# Mutating a minibinder against an S100-P-like protein

The target is protein S100-P-like from Tetrapoda, or possibly one domain of it: MTELETAVATIIDVFHNYAATEGDKYSLTKGELKTLVEKELPGILSSAKEKDGSEELLKDLDENDDNKLDLKNFVVFLASLATLGSKNVPPK

The starting design is a helical minibinder of 88 residues: PSRRETRRRIERLYRRLIRRARRRGFHRLGDEIERHMRAFERAAEDPATFRETVNNAKLNLYQFYLIYAYLLYLRAASGGEAAEAASQ

The predicted pose of the binder on its target:
Amino acid sequence: MTELETAVATIIDVFHNYAATEGDKYSLTKGELKTLVEKELPGILSSAKEKDGSEELLKDLDENDDNKLDLKNFVVFLASLATLGSKNVPPK
Amino acid sequence: PSRRETRRRIERLYRRLIRRARRRGFHRLGDEIERHMRAFERAAEDPATFRETVNNAKLNLYQFYLIYAYLLYLRAASGGEAAEAASQ
């Protein structure tokens, strides 16, 4: 498998590993997304909490467990991370 | 709470996040969040889909917060060496 094929497969596998925690393996709850970010993108939430002091905003955003994110929306989220983050990653 | 009160609460959350992003110099993120807020405002006028519209907005806001947190993380990881790059 090529690097790109492996990367796509990895994204799909990671999504399903966390979505499988609660019944529907084709969607993530907000709680599952939070867990995914904490485990797979470590330091993001703790850095914002310590440097921004935005706990009350996060608390306001982290209510209501009906929200689900499907694989397509997850890929769009990753694309936003990549495109906005690529301006901040030095070239090799 | 009424639909109007719920809509106003969601709009305030959007504006709080936009303000934080722009204050940090994350202007592209702020603009993207604002575009989503305007789309929410239009969709919220349809009472038949209001609950779904609110739920989608809450998920979008949560995702935008994660993107905001990621940009802060990248800025901190760069040690301030590319503060201008992190603002773009």

Binder helix 3 lies along a hydrophobic surface that includes target Leu33, Ile44, Leu58, Leu61, Phe77 and Leu81. Arginines on helix 1 pair with an acidic rim formed by target Asp52, Glu56, Asp60 and Glu63, while helix 2 passes target Lys87.

All structures and binding outcomes here are predicted, and none is measured. Each mutant changes the binder and is compared with the current lead, initially the starting design.

## The hydrophobic surface and its acidic rim

The first mutant, p.Leu61Tyr with p.Tyr65Ser, is predicted to weaken binding greatly. Both original helix 3 residues touch target Leu61, and Tyr65 also meets target Leu58 and hydrogen-bonds to Ser54. The mutant cannot be placed reliably, so a cavity left by serine or crowding by the new tyrosine remains conjecture.

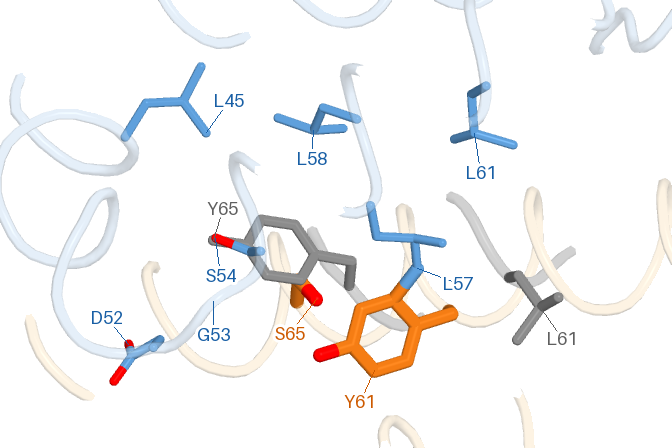
Mutations p.Tyr65Ser and p.Leu61Tyr, with old side chains gray, new ones orange and target residues, including Ser54, Leu58 and Leu61, blue. The close-ups each come from a single predicted structure, whose polar contacts are dashed; only those that persist from model to model count as bonds in the text.

Combining p.Arg16Met with p.Leu72Ala ranks lower. In the lead, Arg16 forms a salt bridge with target Asp60, and Leu72 rests against target Ala48 and Asp52. No dependable complex emerges, but methionine lacks the charge for that bridge and alanine lacks leucine's reach.

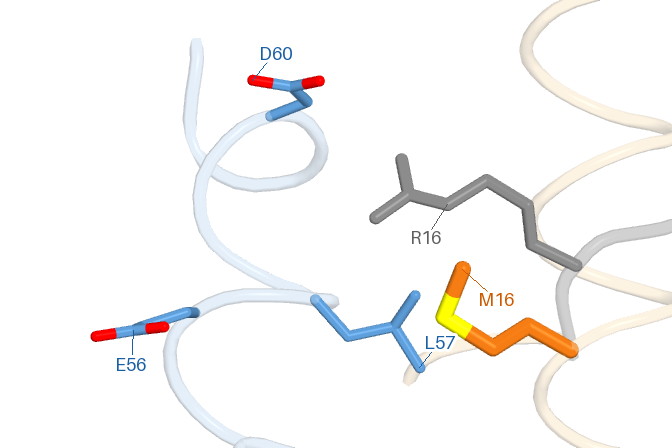
Mutation p.Arg16Met beside target Glu56, Leu57 and Asp60.

The pair p.Leu66Met and p.Ala86Leu underperforms in silico. Binder Leu66 sits among target Leu33, Leu45 and Phe77, whereas Ala86 on helix 4 has no lasting contact. Flexible methionine may fit that pocket less snugly, although the mutant's placement is too uncertain to tell.

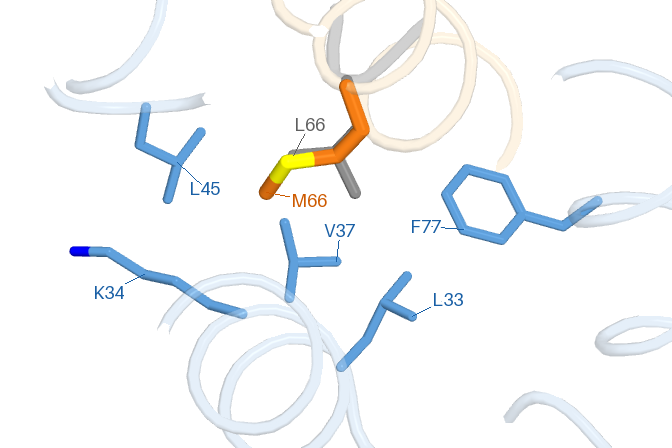
Mutation p.Leu66Met among target Leu33, Val37, Leu45 and Phe77.

Next, p.Arg16Trp with p.Tyr68Lys is disfavored by the calculation. Tryptophan lies against target Gly53, Ser54 and Leu57 but gives up the bridge to Asp60. Lysine replaces tyrosine's packing and hydrogen bond at target Asp52 with a salt bridge, while binder Arg24 loses its own bridge there. The new charge may simply displace an existing partner.

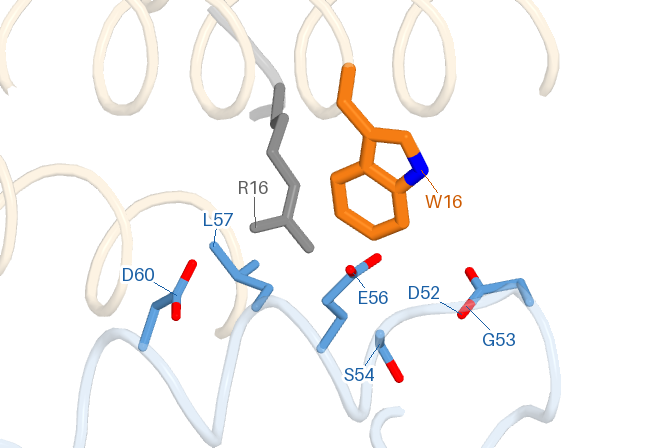
Mutation p.Arg16Trp near target Gly53, Ser54, Leu57 and Asp60.

A mutant carrying p.Leu59Ala and p.Tyr70Leu ranks far lower. On helix 3, Leu59 covers target loop residues Asn67 and Leu69, and Tyr70 touches target Ile44 and Leu81. Shrinking both plausibly reduces the buried surface, but there is no trustworthy model to confirm this.

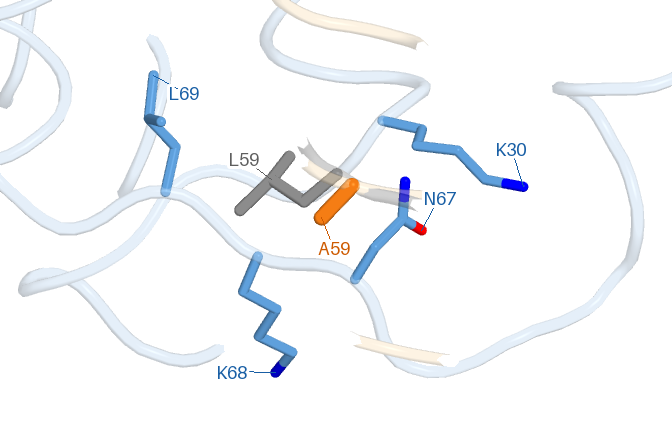
Mutation p.Leu59Ala by target Asn67, Lys68 and Leu69.

Together, p.Tyr65Phe and p.Leu74Tyr are predicted to strengthen binding. Without the hydroxyl, binder residue 65 loses its hydrogen bond to target Ser54 but keeps its packing and adds target Leu45 and Leu57. Residue 74 leaves target Gly85 and finds no steady partner. A nonpolar ring plausibly suits the leucine-lined pocket, although neither change is tested alone. This mutant becomes the current lead.

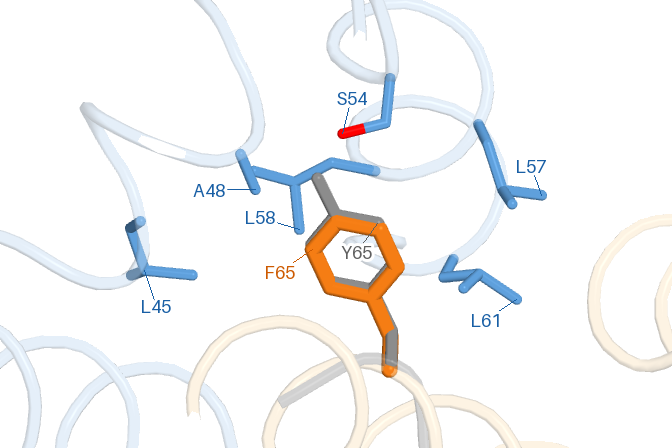
Mutation p.Tyr65Phe among target Leu45, Ser54, Leu57, Leu58 and Leu61.

On that background, p.Leu61Ile with p.Tyr62Arg is predicted to be harmful. Isoleucine still touches target Leu61. Arginine keeps much of tyrosine's packing and forms salt bridges with target Asp62 and Asp65, but binder Arg9 and Lys58 lose theirs to target Glu63. Charged groups pay a cost for shedding water, so the new pairs may not repay these losses.

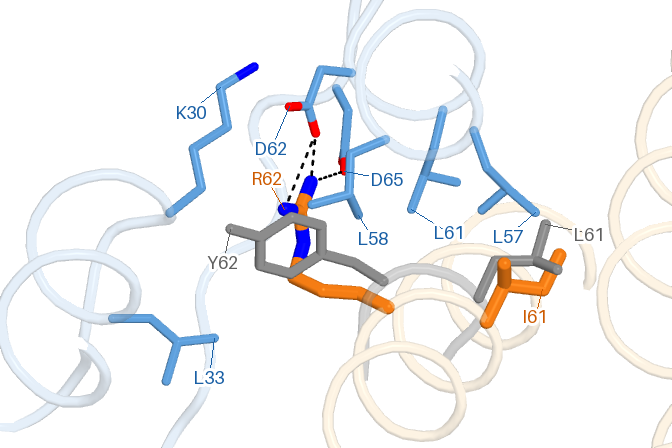
Mutations p.Tyr62Arg and p.Leu61Ile near target Leu33, Leu61, Asp62 and Asp65.

## Around target Ile44 and Leu61

The calculation strongly disfavors p.Glu34Arg with p.Ala69Lys. Binder position 34, on helix 2, has no regular target contact in either form. Small Ala69 fits against target Ile44, whereas lysine trades that contact for salt bridges with target Glu50 and Asp52 and a hydrogen bond to Ser54.

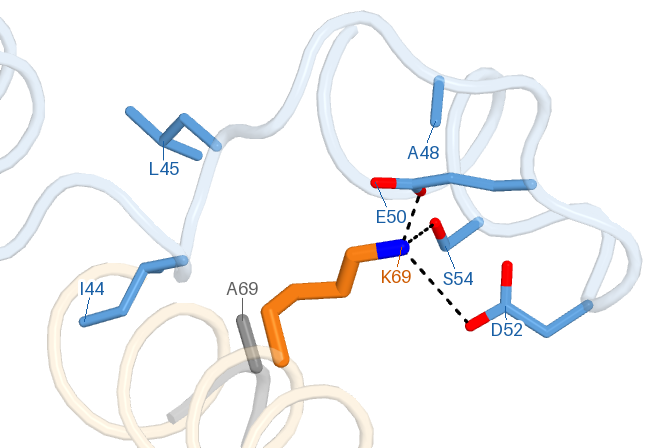
Mutation p.Ala69Lys with target Ile44, Glu50, Asp52 and Ser54.

Paired instead with p.Asn56Ala, p.Ala69Lys again ranks far lower. Binder residue 56 lacks a steady contact before and after, and lysine again reaches target Asp52 and Ser54. Although lysine is never tested alone, the repeated result suggests that a long, charged side chain suits this nonpolar spot poorly.

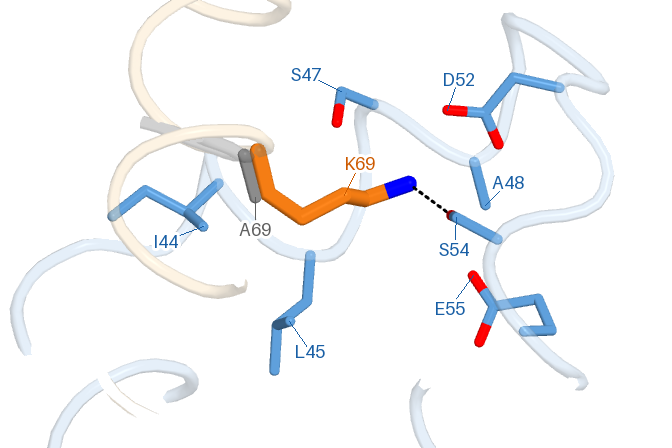
Mutation p.Ala69Lys near target Ile44, Ala48, Asp52 and Ser54.

Introducing p.Leu13Thr and p.Phe65Met is predicted to weaken binding substantially. Threonine on helix 1 preserves the contact with target Leu61. Methionine retains target Ser54 and Leu58 but loses Leu45, Leu57 and Leu61, suggesting that a slender chain fills the pocket less well than a ring.

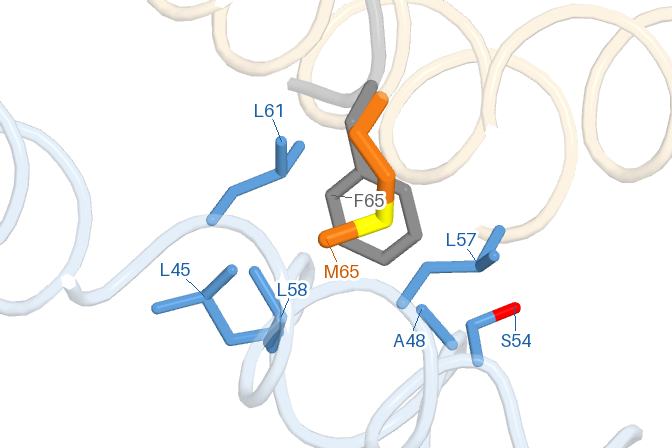
Mutation p.Phe65Met among target Leu45, Ser54, Leu57, Leu58 and Leu61.

The mutant with p.Tyr70Trp and p.Ala76Ser underperforms in silico. In the current lead, Tyr70 touches target Leu41 and Leu81. Tryptophan keeps both and adds target Ile44, while serine gains a hydrogen bond to target Lys51. These added contacts leave the decline unexplained.

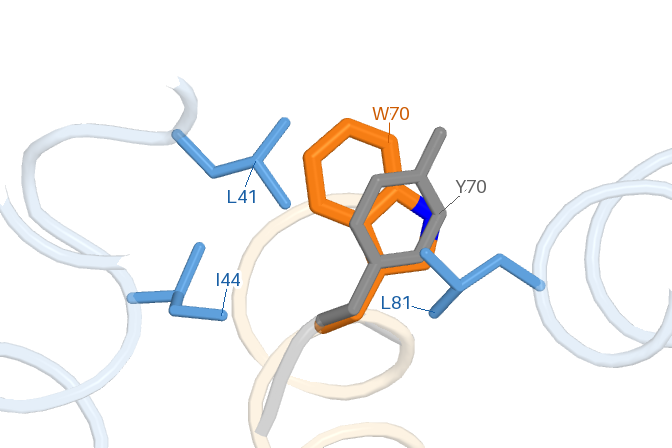
Mutation p.Tyr70Trp beside target Leu41, Ile44 and Leu81.

With p.Leu13Ile and p.Glu84Tyr, the design ranks lower. Isoleucine touches target Asp60 as well as Leu61, and binder position 84 on helix 4 stays unengaged. Binder Tyr62 slips away from target Leu61 and Asp62, so the cost may be indirect.

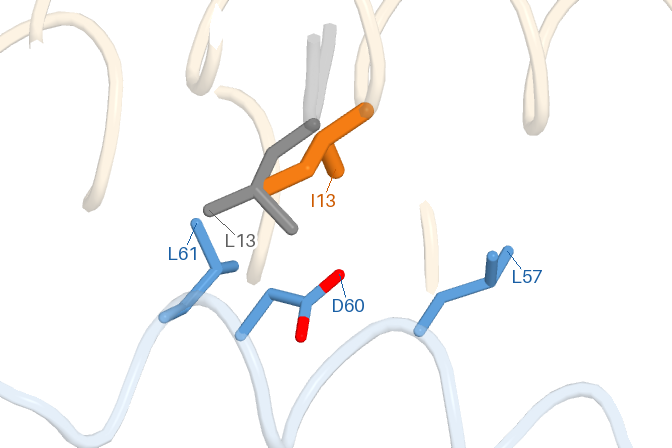
Mutation p.Leu13Ile beside target Leu57, Asp60 and Leu61.

The combination of p.Leu13Tyr and p.Phe65Val is predicted to be harmful. Tyrosine spreads over target Leu57, Asp60 and Leu61, while binder Arg16 loses its hold on target Leu57 and Asp60. Valine falls short of target Leu45 and Leu61. Competition on helix 1 and an underfilled pocket could both contribute.

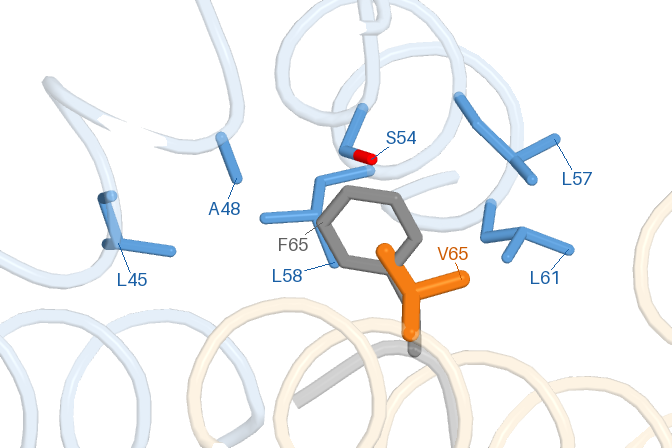
Mutation p.Phe65Val with target Leu45, Ser54, Leu57, Leu58 and Leu61.

Pairing p.Tyr70Phe with p.Tyr73Ala is heavily disfavored by the calculation. Phenylalanine stays on target Leu81 and exchanges Leu41 for Ile44. Binder Tyr73 spans target Gly43, Ile44 and Ser47, of which alanine keeps only Ile44. A flat ring can cover the backbone exposed at a glycine, and losing that cover may matter.

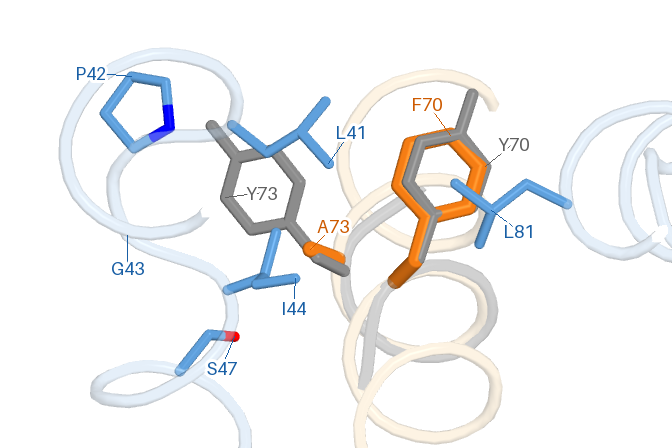
Mutations p.Tyr73Ala and p.Tyr70Phe near target Leu41, Gly43, Ile44, Ser47 and Leu81.

## The target's C-terminal helix and the patch around Leu33

The mutant bearing p.Glu32Met and p.Gln63Ile outperforms the current lead in silico. The partners stay the same: residue 32 on helix 2 meets target Leu84, and residue 63 on helix 3 meets target Phe77. Each swap replaces a polar side chain with a nonpolar one against a hydrophobic partner, which probably makes burial easier. Their shares cannot be separated, and both carry forward into the new lead.

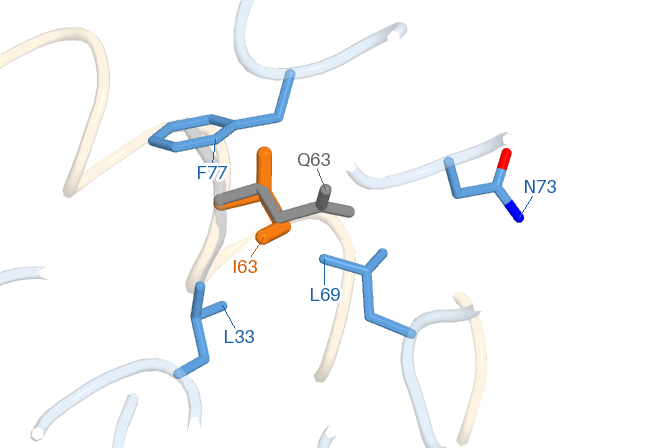
Mutation p.Gln63Ile near target Leu33, Leu69 and Phe77.

Adding p.Leu61Gln and p.Tyr62Lys is predicted to weaken binding sharply. Binder Leu61 meets target Leu61, and the Tyr62 ring lies across target Lys30, Leu33, Leu58, Leu61 and Asp62. The mutant finds no convincing placement, perhaps because both replacements bring polar groups to a largely oily patch.

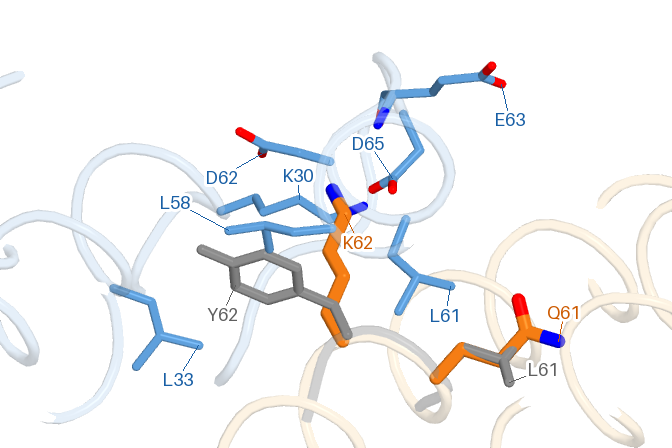
Mutations p.Tyr62Lys and p.Leu61Gln, laid onto the earlier design's pose, with target Lys30, Leu33, Leu61 and Asp62.

On helix 2, p.Arg28Leu with p.Leu29Val ranks much lower. Leucine removes a positive charge beside target Lys87 but loses arginine's contact with target Leu84, which residue 29 still touches. Easing repulsion would ordinarily help, and the modest contact changes do not explain so large a drop.

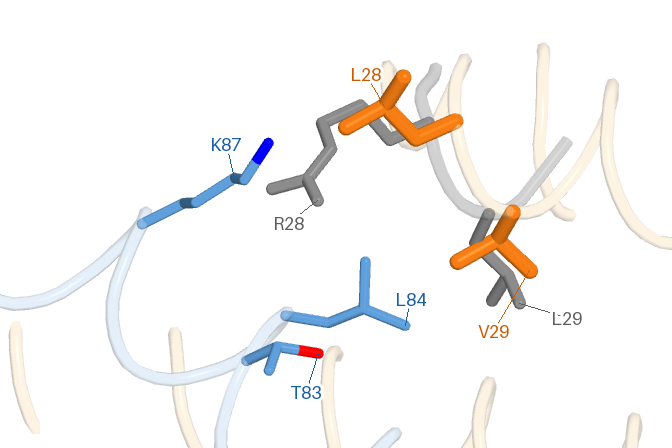
Mutations p.Arg28Leu and p.Leu29Val beside target Thr83, Leu84 and Lys87.

A mutant combining p.Arg20Glu and p.Tyr62Val underperforms by a wide margin in silico. Binder Arg20 pairs with target Asp52 and hydrogen-bonds to the backbone there and at Gly53. Glutamate would be expected to repel that aspartate, and valine could hardly cover tyrosine's patch. Both ideas are inferences, since the bound arrangement is unresolved.

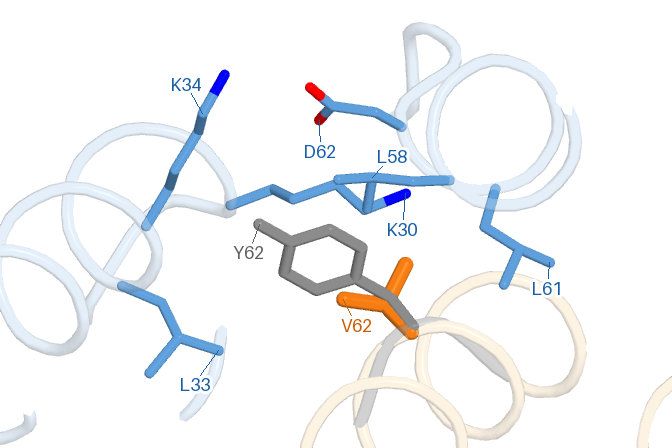
Mutation p.Tyr62Val, laid onto the earlier design's pose, with target Lys30, Leu33, Leu58 and Leu61.

## The whole interface

The best design carries p.Glu32Met, p.Gln63Ile, p.Tyr65Phe and p.Leu74Tyr. It ranks far higher than the starting design, and its interface is predicted with confidence.

Its sequence is: PSRRETRRRIERLYRRLIRRARRRGFHRLGDMIERHMRAFERAAEDPATFRETVNNAKLNLYIFFLIYAYLLYYRAASGGEAAEAASQ

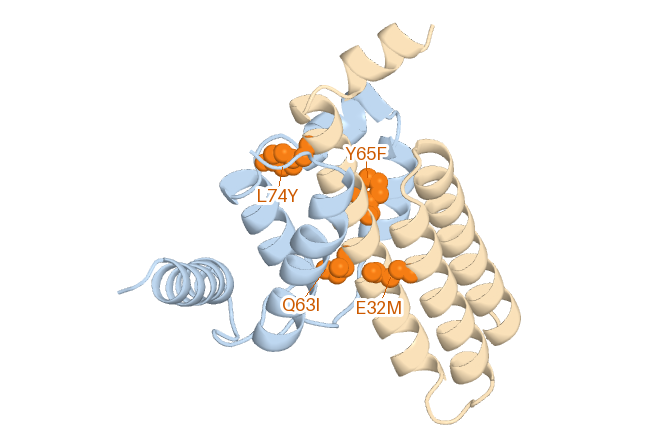
The final complex, with the target pale blue, the binder pale orange and side chains that differ from the start as orange spheres.

Against this target, the predictions favor a hydrophobic face on binder helix 3, although every preference is inferred from paired mutations. Phe65 fills the leucine-lined pocket, Ile63, Leu66 and Ile67 gather around target Phe77, and a small Ala69 sits against target Ile44. Leucines at binder positions 59, 61 and 72 and tyrosines at 62, 70 and 73 extend that face.

On the flanks, the calculations favor keeping binder Leu13 and the helix 1 arginines, including Arg16 and Arg20 opposite target Asp60 and Asp52. On helix 2, they favor Arg28, Leu29 and a nonpolar Met32 against target Leu84.

The predictions argue against shrinking the interface rings, placing charges at binder positions 62 or 69, and turning an acid toward the acidic rim. They also give little reason to trade existing packing for a new salt bridge.